# Editing a nanobody against a Clostridium DUF2922 protein

Target, a DUF2922 domain-containing protein from Clostridium: MAVKLIMDSGKEYVLSNENITVSDIIDICYEKEEVKDEAGNVMSIIKETNKFFNIDMNTAIHTSHISSIEQL

Starting nanobody: QVQLVESGGGLVQAGGSLRLSCAASGRTHSTQIMGWFRQAPGKERESVAAIFILVDSTHYADSVKGRFTISRDNSKNTVYLQMNSLKPEDTAVYYCAAKKPSENPNIFDMDYWGQGTQVTVSS

Co-folded model of the target and the binder:
């Protein structure tokens, strides 16, 4: 079973590729960035990507407007 | 960083067939579109076929519909272009390309490109 995206608008998208997981969508929406503090310690932070991705030929959505991600 | 390597090009007679392969490596996890483009000498590069990974749907240029088929092997991170009923006008360098989420949602504005593989169709 696939993943369902629920948008801030209430529009729903079912991603029909059954190999896609909630984790895959989270990885599209957020990225890990390594930064150094003033002491030189390396740490990882999680940062929103704020990008478009294309569902199909006619549909692109912005990651900032995904309200929920549901494994079906 | 995604690296794309094409293979399968060559010389073939009109009416023949070729199968191109595109092996993707590196950080391929969030790639949402993979596709094939081609460029003949003196012409602009044009889209040939694309596959939308989240929904497993495909799109083709009108000039190749019914003759070319794009497919994907998820287990090998590989995309294929099966080219049948080849014509001399299909002669071009064929490029594999991939798109990740971006600020520009134009599906023809690809983020990663392969080096290209030559396809030559003789009459």
């Amino acid at each position: 079973m696939a993943v369902k995206l629920i948008m801030d608008s209430g529009k729903e998208y079912v991603l029909s590729n059954e190999n896609i997981t909630v984790s895959d969508i989270i990885d599209i929406c957020y990225e890990k960035e390594e930064v150094k503090d003033e002491a030189g310690n390396v740490m990882s932070i999680i940062k929103e990507t704020n990008k478009f991705f294309n569902i199909d030929m006619n549909t692109a959505i912005h990651t900032s407007h995904i309200s929920s991600i549901e494994q079906l | 960083q995604v690296q794309l390597v094409e293979s399968g090009g060559g010389l073939v007679q009109a009416g023949g067939s070729l199968r191109l392969s595109c092996a993707a490596s590196g950080r391929t996890h969030s790639t949402q579109i993979m596709g094939w483009f081609r460029q003949a000498p003196g012409k602009e590069r044009e889209s040939v076929a694309a596959i939308f990974i989240l929904v497993d749907s495909t799109h083709y240029a009108d000039s190749v519909k019914g003759r070319f088929t794009i497919s994907r092997d998820n287990s090998k991170n590989t995309v294929y272009l099966q080219m049948n009923s080849l014509k001399p006008e299909d002669t071009a360098v064929y490029y594999c390309a991939a798109k990740k989420p971006s600020e520009n949602p134009n599906i023809f504005d690809m983020d990663y490109w392969g080096q290209g593989t030559q396809v030559t169709v003789s009459s």

The site spanned the target's L15–I20 stretch, a helix carrying D27 and I28, and the K51–A60 segment. Numbering runs sequentially along each chain, with no antibody scheme, and every edit is in the binder. All structures and binding outcomes here are in silico predictions, not measurements.

## The three CDR loops

Predicted binding after S30→R, in CDR1: improved. Serine had only grazed target I28. Arginine reached farther, forming a salt bridge with target E31 and hydrogen bonds to T49 and the backbone of D27 and I28. A long, positive side chain seemed to suit this acidic edge, and the edit was kept.

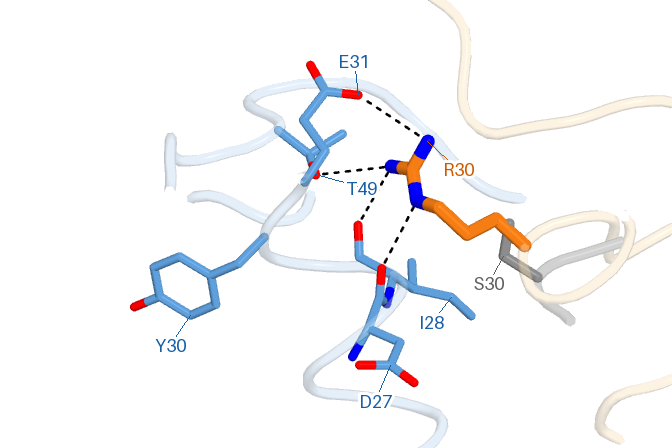
S30→R beside target D27, I28, E31 and T49, with the old side chain gray, the new one orange and target residues blue. These views use one predicted model apiece and draw its polar contacts as dashes; a bond that most other predictions lack is treated as absent in the text.

Carrying F52→N, the binder was predicted to bind far more weakly than the best design so far. This CDR2 phenylalanine had lain across target N54, I55, D56 and M57. With asparagine, no reliable pose emerged, so lost nonpolar coverage is only a plausible explanation.

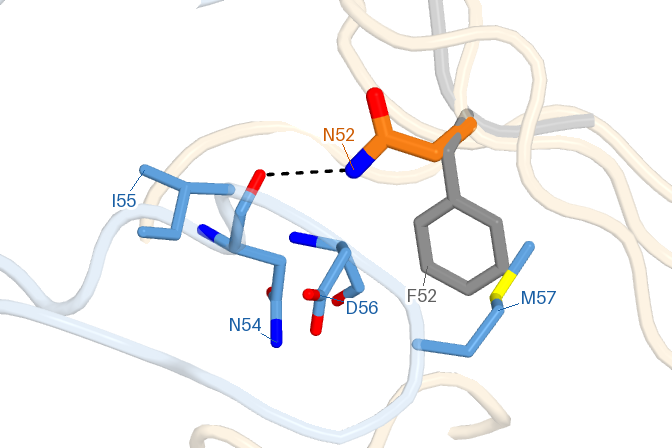
F52→N beside target N54, I55, D56 and M57.

Next came L54→N, also in CDR2, whose modelled binding was far weaker. Leucine had nestled against target I20, I28 and F53. Asparagine kept the backbone pairing with target N17 but left I20 and I28, probably a poor trade that put a polar amide in a greasy patch.

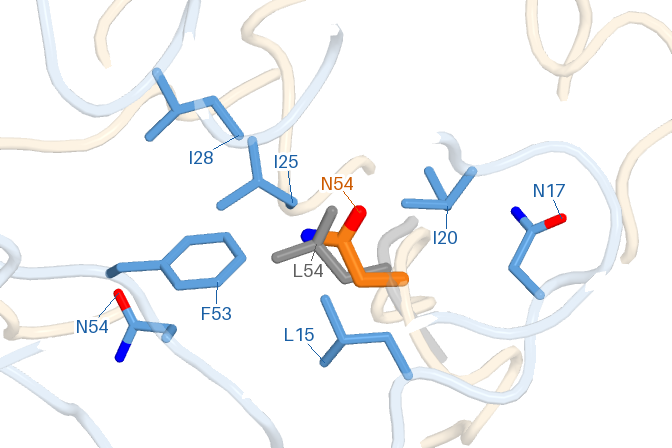
L54→N among target L15, N17, I20, I28 and F53.

When E103→R was introduced in CDR3, predicted binding weakened. Glutamate had rested against target K51, whereas arginine only brushed T49 through F52. Placing a positive charge beside that lysine may have hurt.

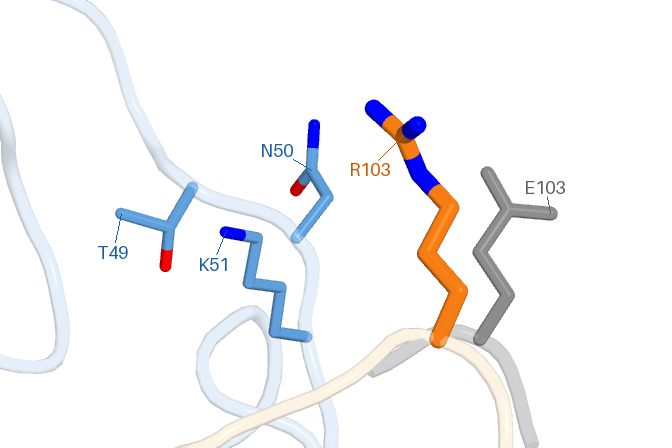
E103→R near target T49, N50 and K51.

## CDR1 and the strand around target N54

Predicted binding after R30→K/F52→I/V55→T: reduced. Lysine kept a hydrogen bond to the target's D27 backbone but lost the E31 salt bridge. Isoleucine touched the same residues as phenylalanine, and threonine added a hydrogen bond to the target's I55 backbone. This candidate could not separate their effects.

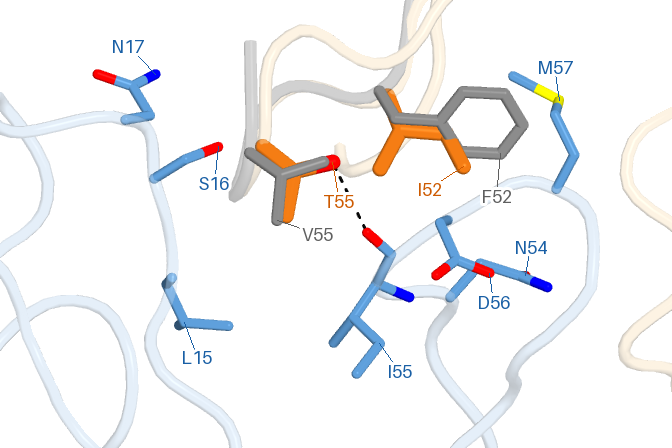
F52→I and V55→T near target L15, S16 and N54–M57.

With R27→V/Q32→N/I33→V, the modelled interaction was stronger, and all three CDR1 edits were carried forward. Position 27 went from skimming target K32 to making no lasting contact, and V33 still touched target N54. The shorter amide at 32 gave up glutamine's packing against target F53 and N54 for a hydrogen bond to the N54 backbone, possibly a neater fit.

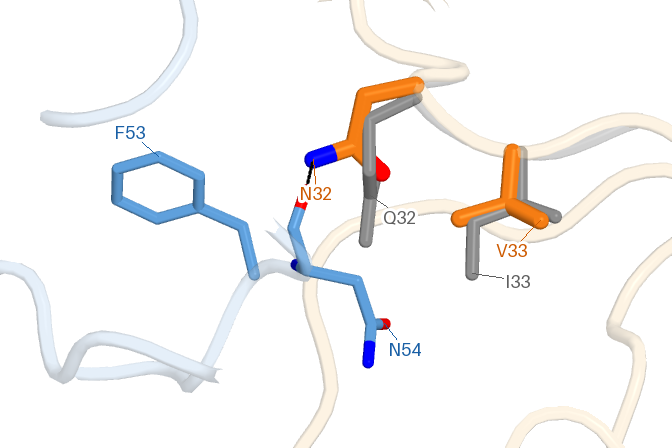
Q32→N and I33→V beside target F53 and N54.

For the I107→P candidate, computed binding was on par with the best design so far. Both side chains leaned on target M57, suggesting that either could cover the methionine. Isoleucine stayed.

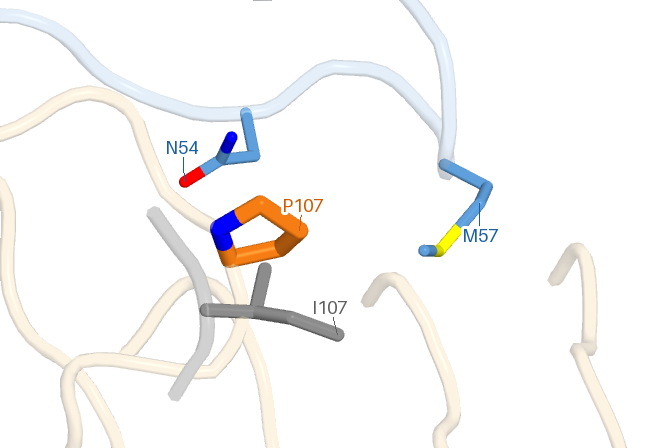
I107→P near target N54 and M57.

When R30→L went in, predicted binding weakened. Leucine found target I28, but could not replace arginine's hydrogen bonds to the backbone of D27 and Y30, and it lost touch with E31. Nonpolar contact was apparently a poor substitute here.

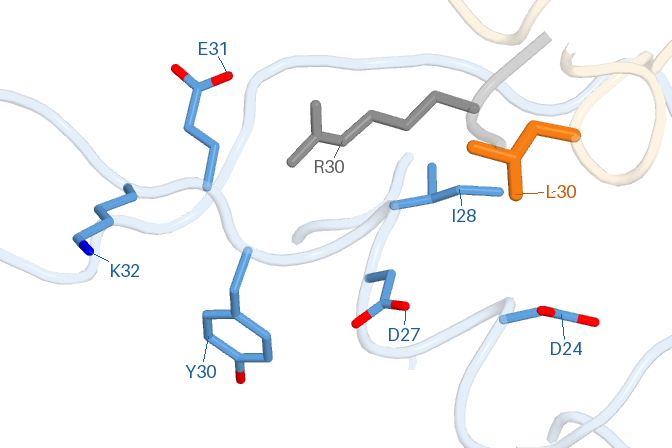
R30→L beside target D27, I28, Y30 and E31.

## CDR2 and the hydrophobic patch

Predicted binding after F52→S/L54→V/I107→V: reduced. Serine hydrogen-bonded to the target's I55 backbone but no longer covered N54 or M57. V54 touched target L15 and lost I28, while V107 kept target M57 and added N54. The smaller CDR2 side chains may have filled the site less well, though no edit can be singled out.

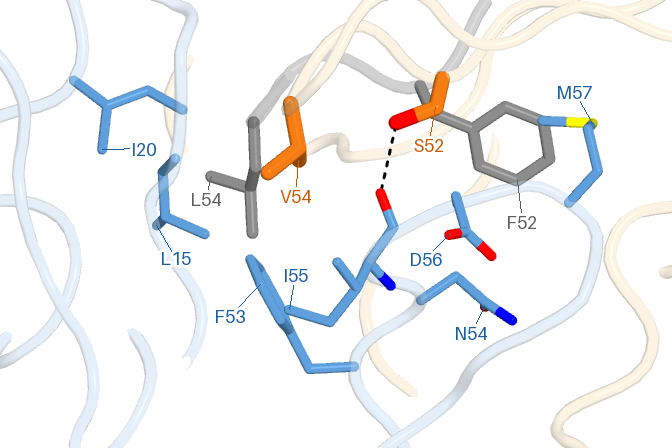
F52→S and L54→V near target L15, I20 and F53–M57.

Carrying N32→D/V55→T/S57→A, the binder roughly matched the best design so far in predicted binding, and the edits were dropped. Aspartate preserved the bond to the target's N54 backbone and touched F53. Threonine again bonded to the target's I55 backbone, and alanine settled against target D56. Gains and costs may have cancelled.

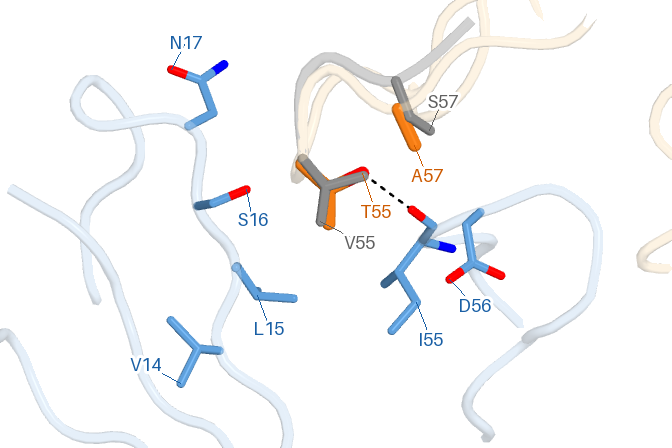
V55→T and S57→A near target L15, S16, I55 and D56.

The L54→F candidate had weaker modelled binding. The ring kept leucine's partners, target I20, I28 and F53, and added L15 and a backbone bond to S16. The contacts do not explain the drop, though a flat, bulky ring may fit awkwardly.

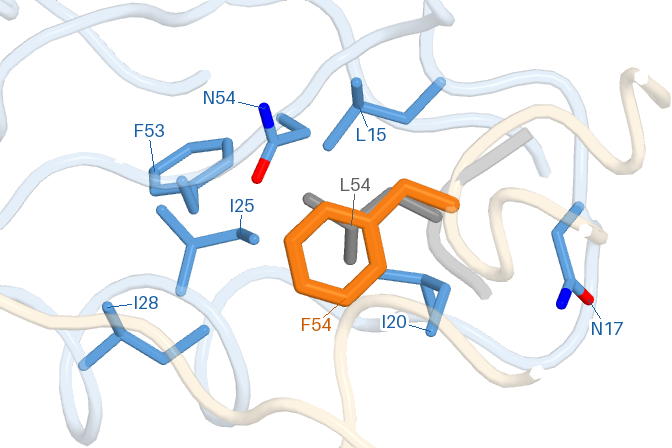
L54→F among target L15, I20, I28 and F53.

When L54→I was introduced, predicted binding fell sharply. Isoleucine touched target L15 and F53 but lost I20, I28 and the backbone pairing with N17. It is leucine's isomer, branching closer to the backbone, so shape seemed to matter as well as hydrophobicity.

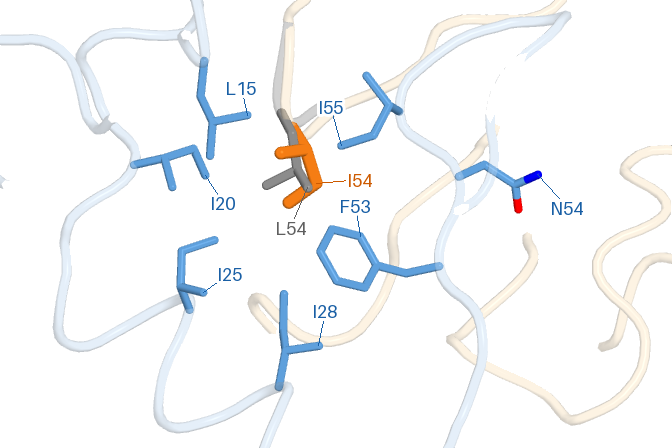
L54→I among target L15, I20, I28 and F53.

Predicted binding after V55→T alone: improved, and the edit was kept. Threonine is about valine's size and retained its contacts with target L15, I55 and the S16 backbone, while its hydroxyl bonded to the I55 backbone. That bond probably helped, and the companion edits in earlier candidates may have masked the benefit.

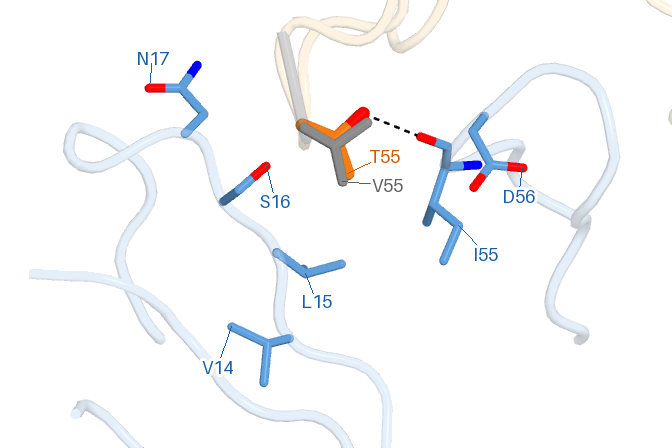
V55→T beside target L15, S16 and I55.

## The rim and centre of the site

With S57→A/E103→R/I107→P, the computed interaction about equalled that of the best design so far, which stayed in place. Alanine kept target D56, and proline kept target N54 and M57. Arginine gave up glutamate's salt bridge to target K51. The contacts do not show why this combination tolerated an edit that had hurt on its own.

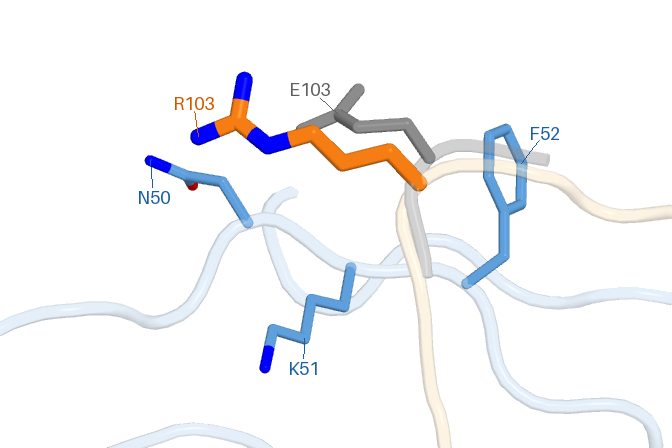
E103→R near target N50, K51 and F52.

For R30→I/S57→G/P105→E, modelled binding was weaker. Isoleucine lay against target D24 and I28, without arginine's salt bridge or backbone hydrogen bonds. Glycine lost target D56, while E105 kept proline's contacts with target F52, A60 and the N54 backbone. Losing arginine is a reasonable suspect given the earlier leucine result, but it was not isolated here.

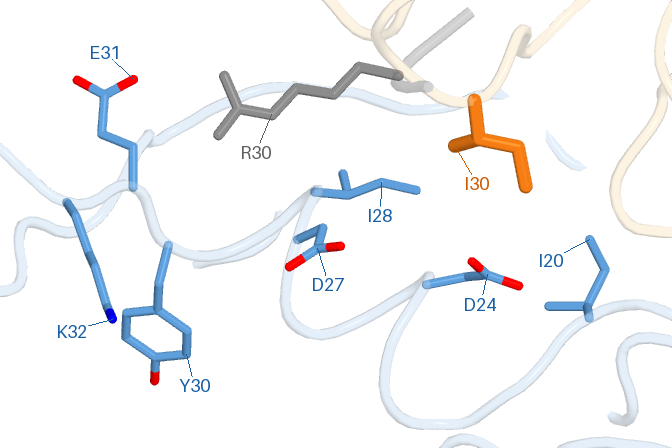
R30→I near target D24, D27, I28 and E31.

When V27→R restored the original residue, predicted binding was essentially unchanged, and valine stayed. Neither side chain held a persistent contact with the target. This suggests the earlier CDR1 gain came from position 32, position 33 or both.

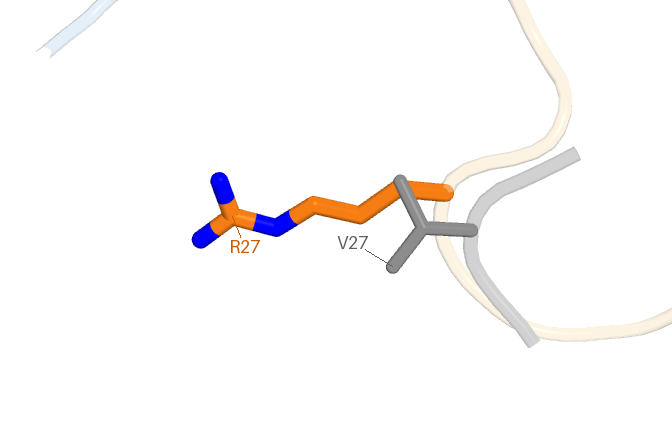
V27→R, with no target residue close enough to be drawn.

Predicted binding after L54→K: greatly reduced. Lysine still reached target I20, I28 and F53 but lost L15, I25 and the backbone pairing with N17. Binder T55 also lost its bond to target S16. Burying a charge among nonpolar side chains probably unsettled the loop.

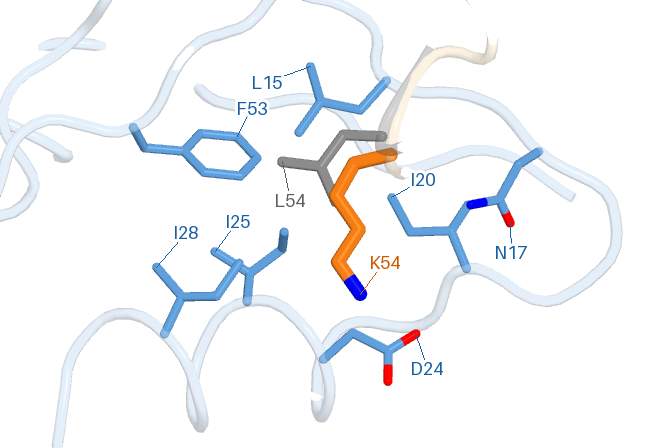
L54→K among target L15, I20, I25, I28 and F53.

## What this target wants

The best design overall carried R27→V/S30→R/Q32→N/I33→V/V55→T. It had a confidently modelled interface and far better predicted binding than the start.

Final sequence: QVQLVESGGGLVQAGGSLRLSCAASGVTHRTNVMGWFRQAPGKERESVAAIFILTDSTHYADSVKGRFTISRDNSKNTVYLQMNSLKPEDTAVYYCAAKKPSENPNIFDMDYWGQGTQVTVSS

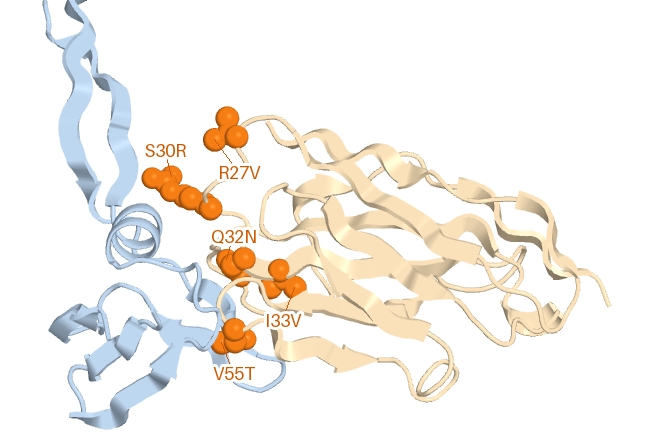
The final complex, with the target pale blue, the binder pale orange and side chains that differ from the start as orange spheres.

The predictions favor a CDR2 anchored by leucine at 54, which sat among target L15, I20, I25, I28 and F53 while its backbone paired with N17. Polar, charged, aromatic and beta-branched replacements all fared worse. They also favor phenylalanine at 52 to cover target N54–M57, and threonine at 55 to combine packing with a backbone hydrogen bond.

In CDR1, they favor arginine at 30, reaching target E31 and nearby backbone carbonyls, over serine or an aliphatic residue. N32 and V33 suited the strand at target N54, though they were never tested apart. In CDR3, glutamate at 103 beside target K51 looked the safer choice, and either isoleucine or proline at 107 covered M57. Binder P101, S102 and P105 also lined this strand, but none was tested alone.

Position 27 appeared tolerant. The changes to avoid, on these predictions, are replacing L54, putting a small polar residue at 52 and giving up R30.